Designing a nanobody against a Burkholderia adhesin

Let's begin with the surface our nanobody covers. The target is an adhesin from Burkholderia, possibly just one domain of it, and the site is a set of strands with their neighbouring loops. The strands offer tyrosines, valines and a glycine among polar side chains, while the loops add leucines and several charged residues.

The target sequence: MSKTIFGDADNDHVTLNTATTIGLRSAYADFEKSEQDINNFEVSIYERKASNGEGVDGKDVIGVSFTAKLIPGMKGLGNANRLGKSINYVISPENGEILAIYLAR

The starting nanobody: EVQLVESGGGVVQPGRSLRLSCAASGFTIGYYEMHWVRQAPGKGLEWIGNIRIFGGTDYNPSLKSLVTISRDDSTNTLYLQMNSLRAEDTAIYYCARLGYSSGDFDYWGKGTLVTVSS

Every structure here is predicted, and every verdict on binding is computed from those models rather than measured. Numbering runs sequentially along each chain and follows no antibody scheme.

At the start, the binder's CDR2 lies across the strands, and its CDR3 reaches the target's last few residues, Y102 to R105. The binder's framework residues V37, L45 and W47 gather around target L77, in a loop. Each trial makes one or more swaps in the parent sequence, meaning the best design so far, and is compared with it.

1. We swap R to N at position 52, in CDR2, and predicted affinity increases sharply. The arginine hydrogen-bonds to target Y46 and T67, but it also holds a positive charge near target R82. The small, neutral asparagine only grazes target Y46, S65 and N88, while binder N50 and D58 make new contacts with R82. Relief of charge repulsion plausibly outweighs the lost hydrogen bonds. N52 enters the parent sequence.

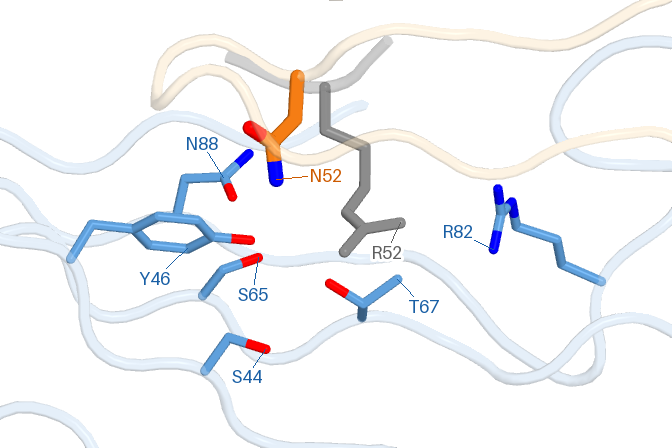
R to N at position 52, with the old side chain in gray, the new one in orange and target residues, including Y46, T67 and R82, in blue. Dashes in these pictures mark polar contacts in a single prediction; a bond that most other predictions lack is treated as absent in the text.

2. Now take F to A at position 54, in CDR2, with L to V at position 98, in CDR3. Predicted affinity decreases steeply. Binder F54 lies against target Y46, R48, G63, N88, Y89 and V90, whereas binder L98 makes little contact. The variant cannot be placed reliably on the target. Losing the ring is the likelier cause, though the swaps are not separated.

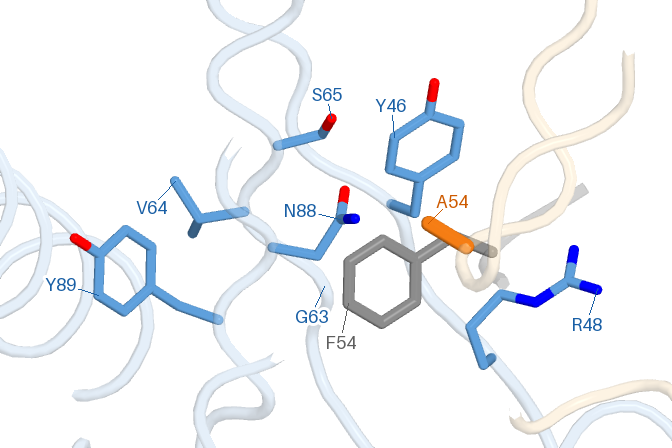
F to A at position 54, overlaid on the parent's pose, among target Y46, R48, G63 and N88.

3. With I to Y at position 53 and L to V at position 98, there is a large decrease in predicted affinity. The tyrosine keeps the isoleucine's contact with target Y102 but trades N88 for V90, and the valine meets target R105. Elsewhere, binder D58 loses its packing against target R82, and binder Y100 against target L103. The bulkier ring may shift how the nanobody sits.

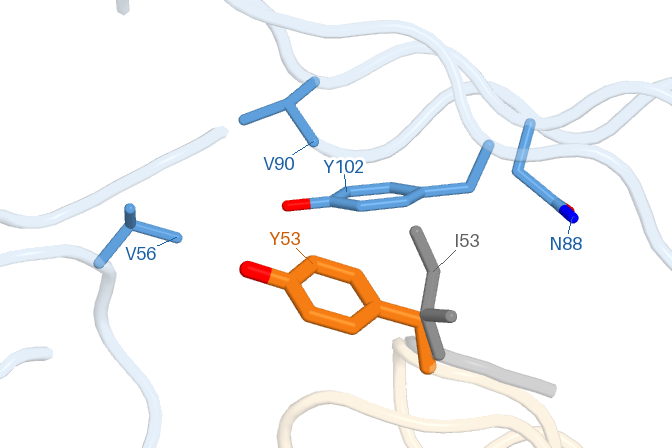
I to Y at position 53, beside target N88, V90 and Y102.

4. This trial combines Y to L at position 59, G to D at position 99 and Y to Q at position 100. Predicted affinity increases. The local contacts hardly explain it: position 59 still only brushes target L70, D99 has no stable partner, and Q100 gives up the tyrosine's packing against target Y102 and L103. However, binder L45 and W47 gain backbone hydrogen bonds to target L77 and G76, so the framework may be better seated. All three swaps are carried forward and share the credit.

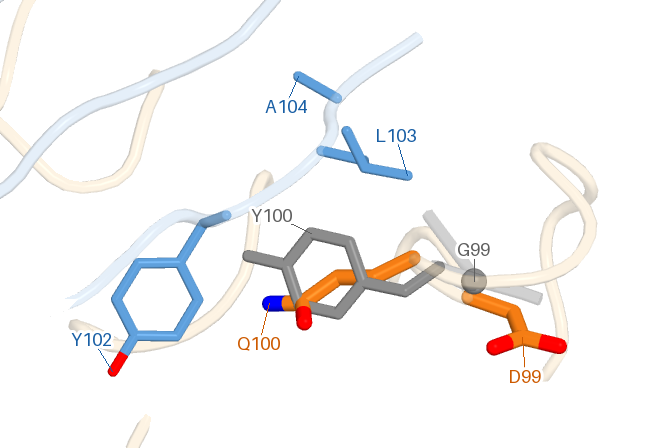
Y to Q at position 100 and G to D at position 99, with target Y102, L103 and A104.

5. We try N to K at position 52, F to L at position 54 and L to M at position 98, and predicted affinity decreases greatly. In the parent sequence, N52 hydrogen-bonds to target Y46, F54 covers the strands, and L98 rests on target A104 and R105. With all three altered, no dependable complex emerges, and we cannot apportion the loss.

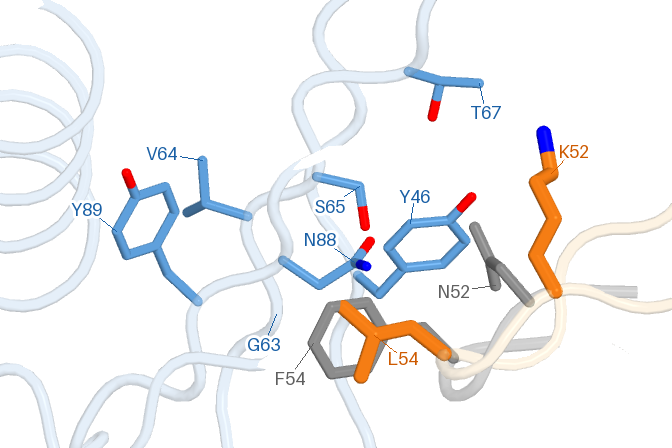
F to L at position 54 and N to K at position 52, with target Y46, S65, T67 and N88.

6. The swaps are Y to F at position 31, D to E at position 58 and Q to Y at position 100. Predicted affinity decreases markedly. In CDR1, removing the hydroxyl removes a hydrogen bond to target D57. The longer E58 keeps the salt bridge to target R82 but now leans on target L70. Y100 regains packing with target Y102 and L103, yet binder I53 and F54 lose some strand contacts, which may matter more.

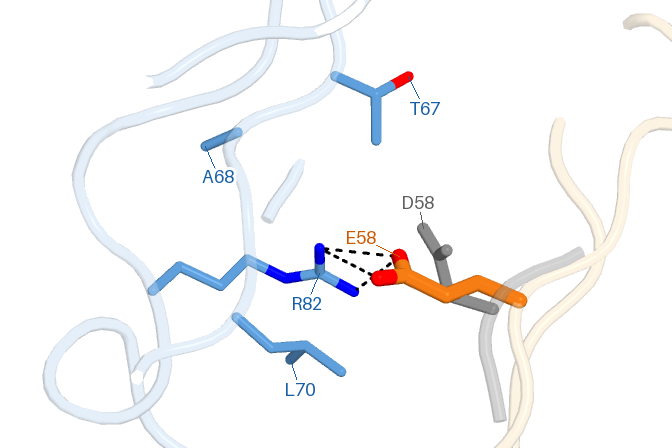
D to E at position 58, near target T67, L70 and R82.

7. On its own, N to K at position 52 decreases predicted affinity sharply. The asparagine that hydrogen-bonds to target Y46 is gone, and the model finds no convincing placement. Recall the arginine we started with: both results suggest that a long, positive side chain is unwelcome so close to target R82.

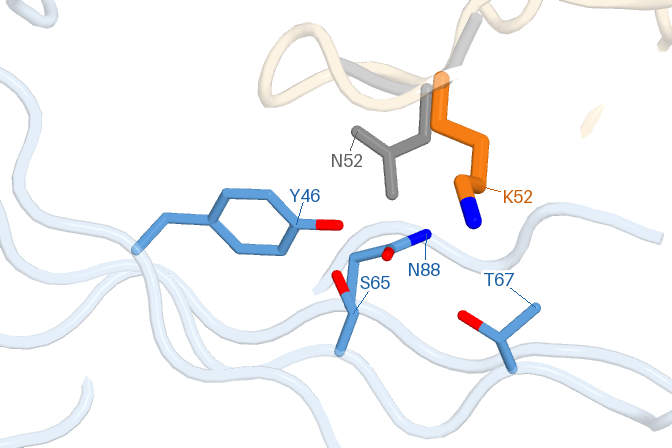
N to K at position 52, with target Y46, S65, T67 and N88.

8. Here we have Y to D at position 31, D to N at position 58 and L to R at position 98. The decrease in predicted affinity is large. Position 31 lets go of target V56 and D57, and neutral N58 loses the salt bridge to target R82. R98 replaces the leucine's packing with glancing contact and brings a like charge toward target R105. The framework's backbone bonds to target G76 and L77 also disappear, so several causes are plausible.

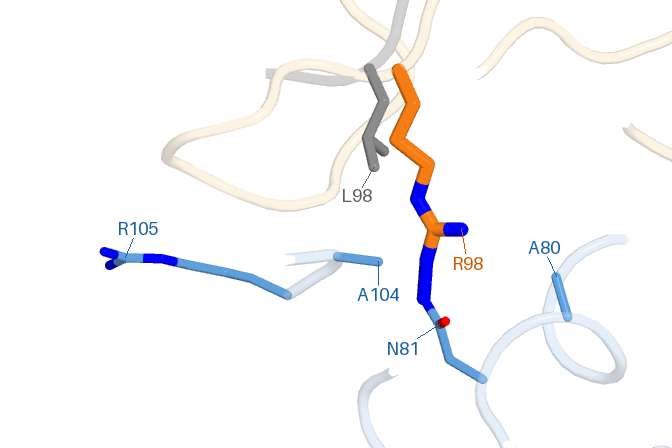
L to R at position 98, near target A80, N81, A104 and R105.

9. Pair N to K at position 52 with Q to Y at position 100, and predicted affinity decreases strongly. This time the lysine can be placed, against target T67, and the tyrosine lies along target Y102, L103 and A104. But binder L45 and W47 lose their backbone bonds to the target. Extra CDR3 packing apparently cannot make up for a positive charge at 52.

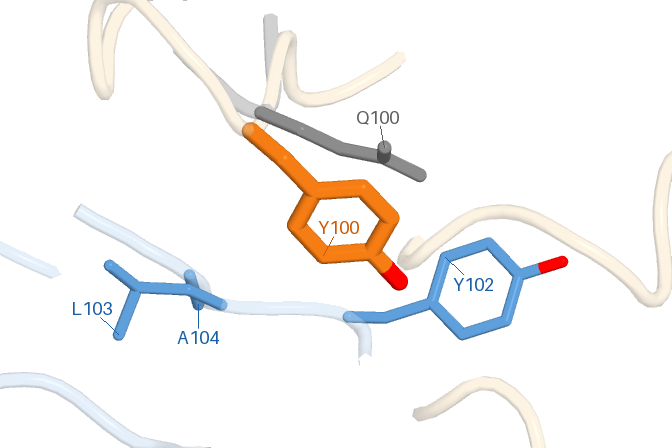
Q to Y at position 100, alongside target Y102, L103 and A104.

10. A single swap in CDR3, F to R at position 105, decreases predicted affinity. The phenylalanine lightly touches the target's R105, which happens to share its number, while the new arginine finds no lasting partner. Repulsion between the arginines may contribute. More distant changes include the loss of hydrogen bonds to target D57, G76 and L77.

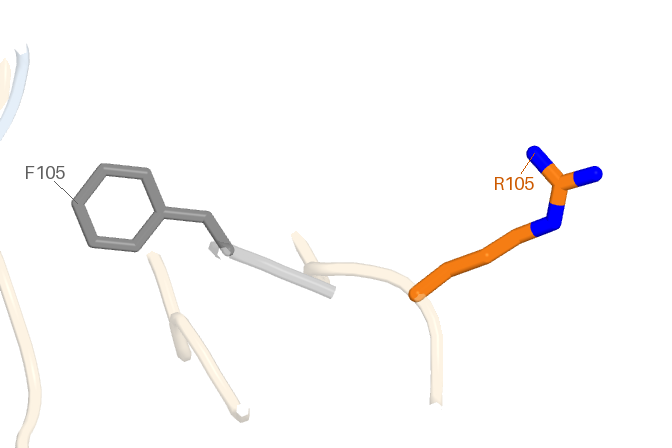
F to R at binder position 105, with the parent overlaid on the new pose and no target residue near enough to draw.

11. We combine F to E at position 54 with F to Y at position 105. Predicted affinity decreases steeply, and the model is too uncertain to show new contacts. Binder F105 has little contact to lose, so suspicion falls on position 54. Even with target R48 nearby, a carboxylate seems a poor substitute for a broad, nonpolar ring.

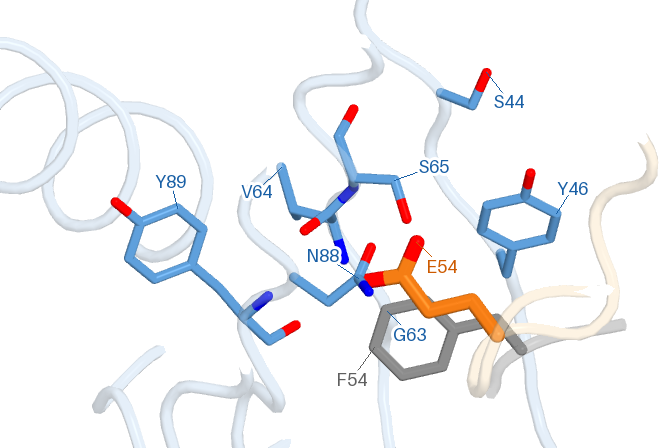
F to E at position 54, overlaid on the parent's pose, among target Y46, G63, S65 and N88.

12. What about F to N at position 54 alone? Predicted affinity decreases greatly. No reliable pose remains, and here the loss belongs to this one position. A small polar amide presumably cannot cover the patch between target Y46, G63 and V90 as the phenyl ring does.

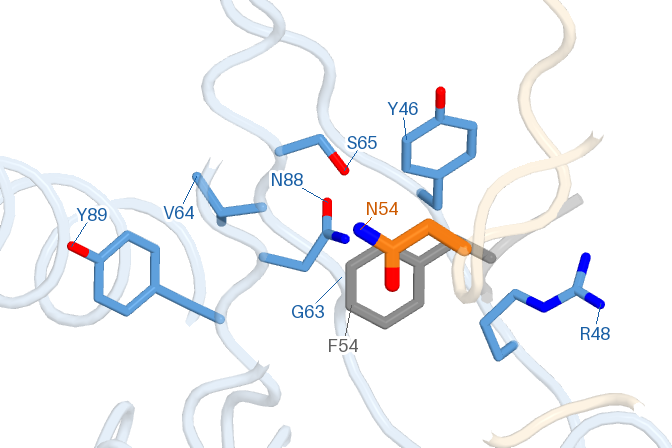
F to N at position 54, overlaid on the parent's pose, among target Y46, R48, G63 and N88.

13. Together, G to A at position 56, L to I at position 59 and F to Y at position 105 decrease predicted affinity. A56 gains packing with target Y46, and Y105 with target L77 and R105, while position 59 still just skims target L70. Against that, binder Y31 and L45 lose their hydrogen bonds to target D57 and L77. The added packing seems to come at the expense of the fit elsewhere.

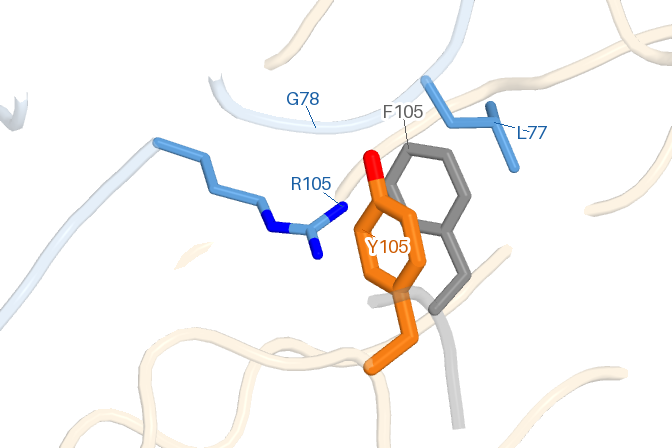
F to Y at binder position 105, with target L77, G78 and R105.

14. For D to G at position 58 with L to V at position 98, predicted affinity decreases. Valine keeps the leucine's contacts with target A104 and R105, but glycine has no side chain to offer target R82. The missing salt bridge is a likely contributor, along with lost backbone bonds to target G76 and L77.

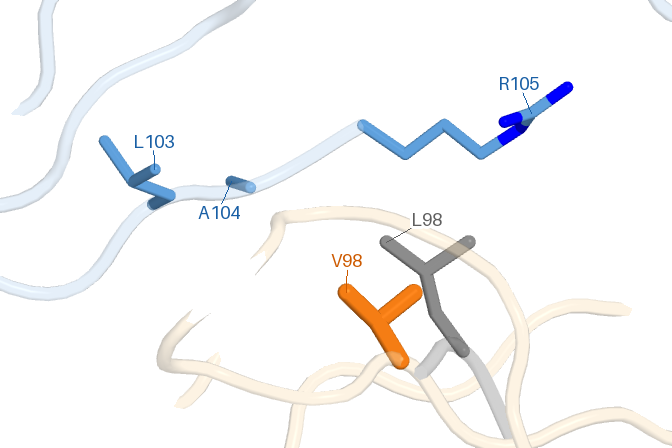
L to V at position 98, beside target L103, A104 and R105.

15. Swapping F to T at position 54 brings a large decrease in predicted affinity. The ring's broad contact with the strands gives way to a model with no trustworthy placement. Threonine has a methyl group, but it is short and branched, and probably cannot reach across the same surface.

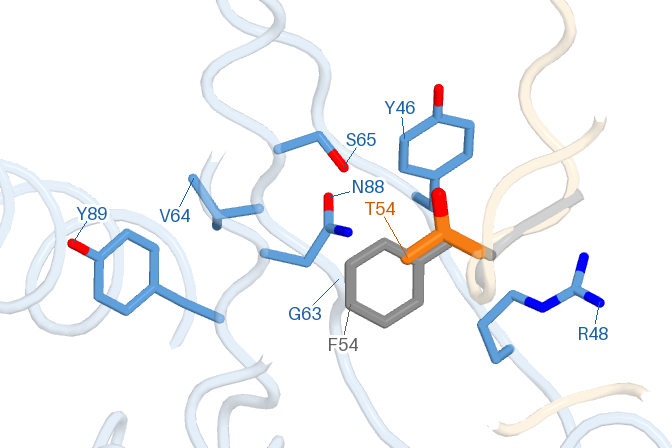
F to T at position 54, overlaid on the parent's pose, among target Y46, R48, G63 and N88.

16. This trial makes Y to I at position 31, E to D at position 33 and D to T at position 58. Predicted affinity decreases substantially. In CDR1, D33 gains packing with target A104 and a hydrogen bond to the backbone of target R105. However, I31 loses hold of target V56 and D57, and T58 exchanges the salt bridge to target R82 for contact with L70. Those losses appear to dominate.

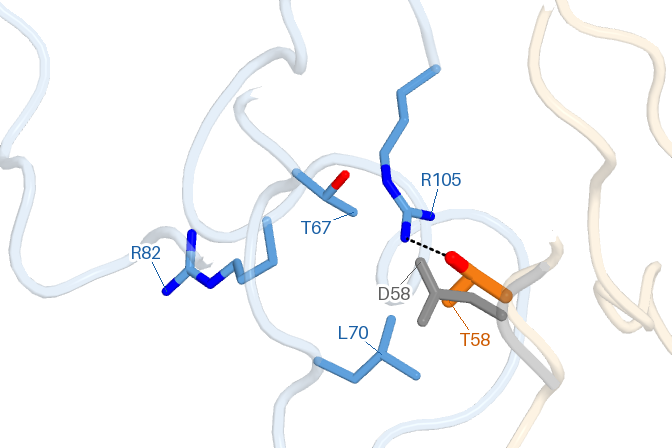
D to T at position 58, with target T67, L70 and R82.

17. Take E to D at position 33, G to A at position 55 and D to S at position 58, and predicted affinity decreases sharply. Positions 33 and 55 make only marginal contact before and after. The clearest change is at 58, where serine leaves target R82 and merely grazes target T67, again pointing to the value of the salt bridge.

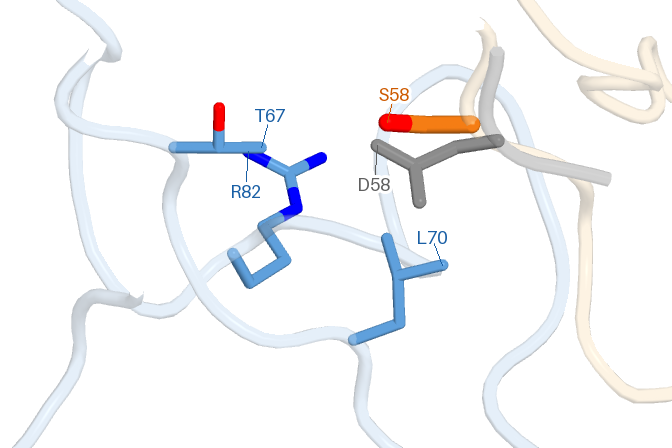
D to S at position 58, with target T67, L70 and R82.

18. We pair F to Y at position 54 with F to E at position 105. Predicted affinity decreases greatly, and no credible pose shows us the new contacts. The phenylalanine at 54 lies close over target G63, so there may be no room for an added hydroxyl. The new charge at binder position 105 could also be responsible.

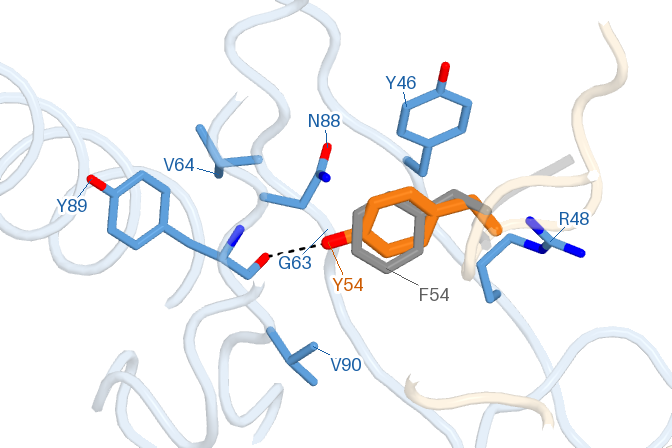
F to Y at position 54, with target Y46, R48, G63 and V90.

19. With I to L at position 53 and G to A at position 103, predicted affinity increases. Leucine keeps the contacts with target N88 and Y102. In CDR3, alanine retains the backbone hydrogen bond to target R105 and adds packing against target L103. Binder E33 also engages target A104 and R105, while the framework trades its backbone bonds to target G76 and L77 for one to K75. A snugger nonpolar fit may explain the gain, though neither swap is tested alone. Both are kept.

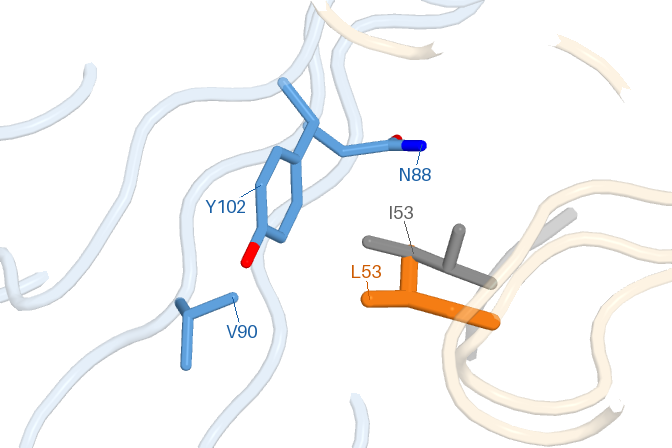
I to L at position 53, beside target N88, V90 and Y102.

The best design is the one from trial 19, with predicted affinity far above the start and a confidently modelled interface. It carries N52, L53, L59, D99, Q100 and A103.

Its sequence: EVQLVESGGGVVQPGRSLRLSCAASGFTIGYYEMHWVRQAPGKGLEWIGNINLFGGTDLNPSLKSLVTISRDDSTNTLYLQMNSLRAEDTAIYYCARLDQSSADFDYWGKGTLVTVSS

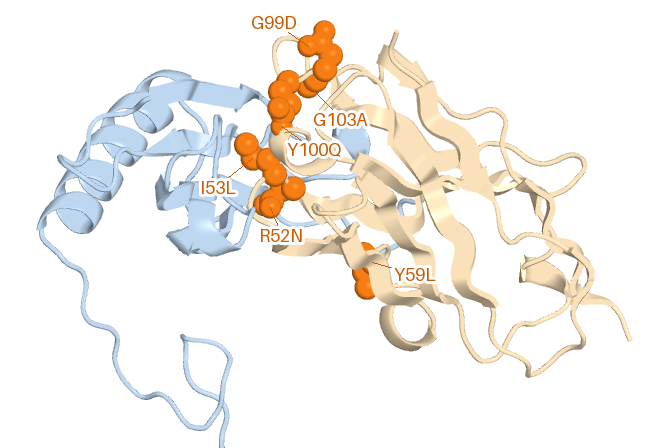
The whole final complex, with the target in pale blue, the binder in pale orange and side chains that differ from the start as orange spheres.

So what does this target want? Above all, the predictions favor a particular CDR2: phenylalanine at 54 over target Y46, G63 and V90, an aliphatic residue at 53 against target N88 and Y102, a small neutral asparagine at 52, and aspartate at 58 facing target R82. The evidence is most direct at 52 and 54, where single swaps isolate the effect.

Around that core, the favored models place binder Y31 on target V56 and D57, and the hydrophobic framework residues V37, L45 and W47 around target L77. Binder E33, L98, A103 and F105 hold the end of the target chain through packing and hydrogen bonds involving the backbone. The predictions argue against a positive charge at binder position 52 or 105, against replacing F54 or D58, and against adding local packing at the cost of the fit across the rest of the site.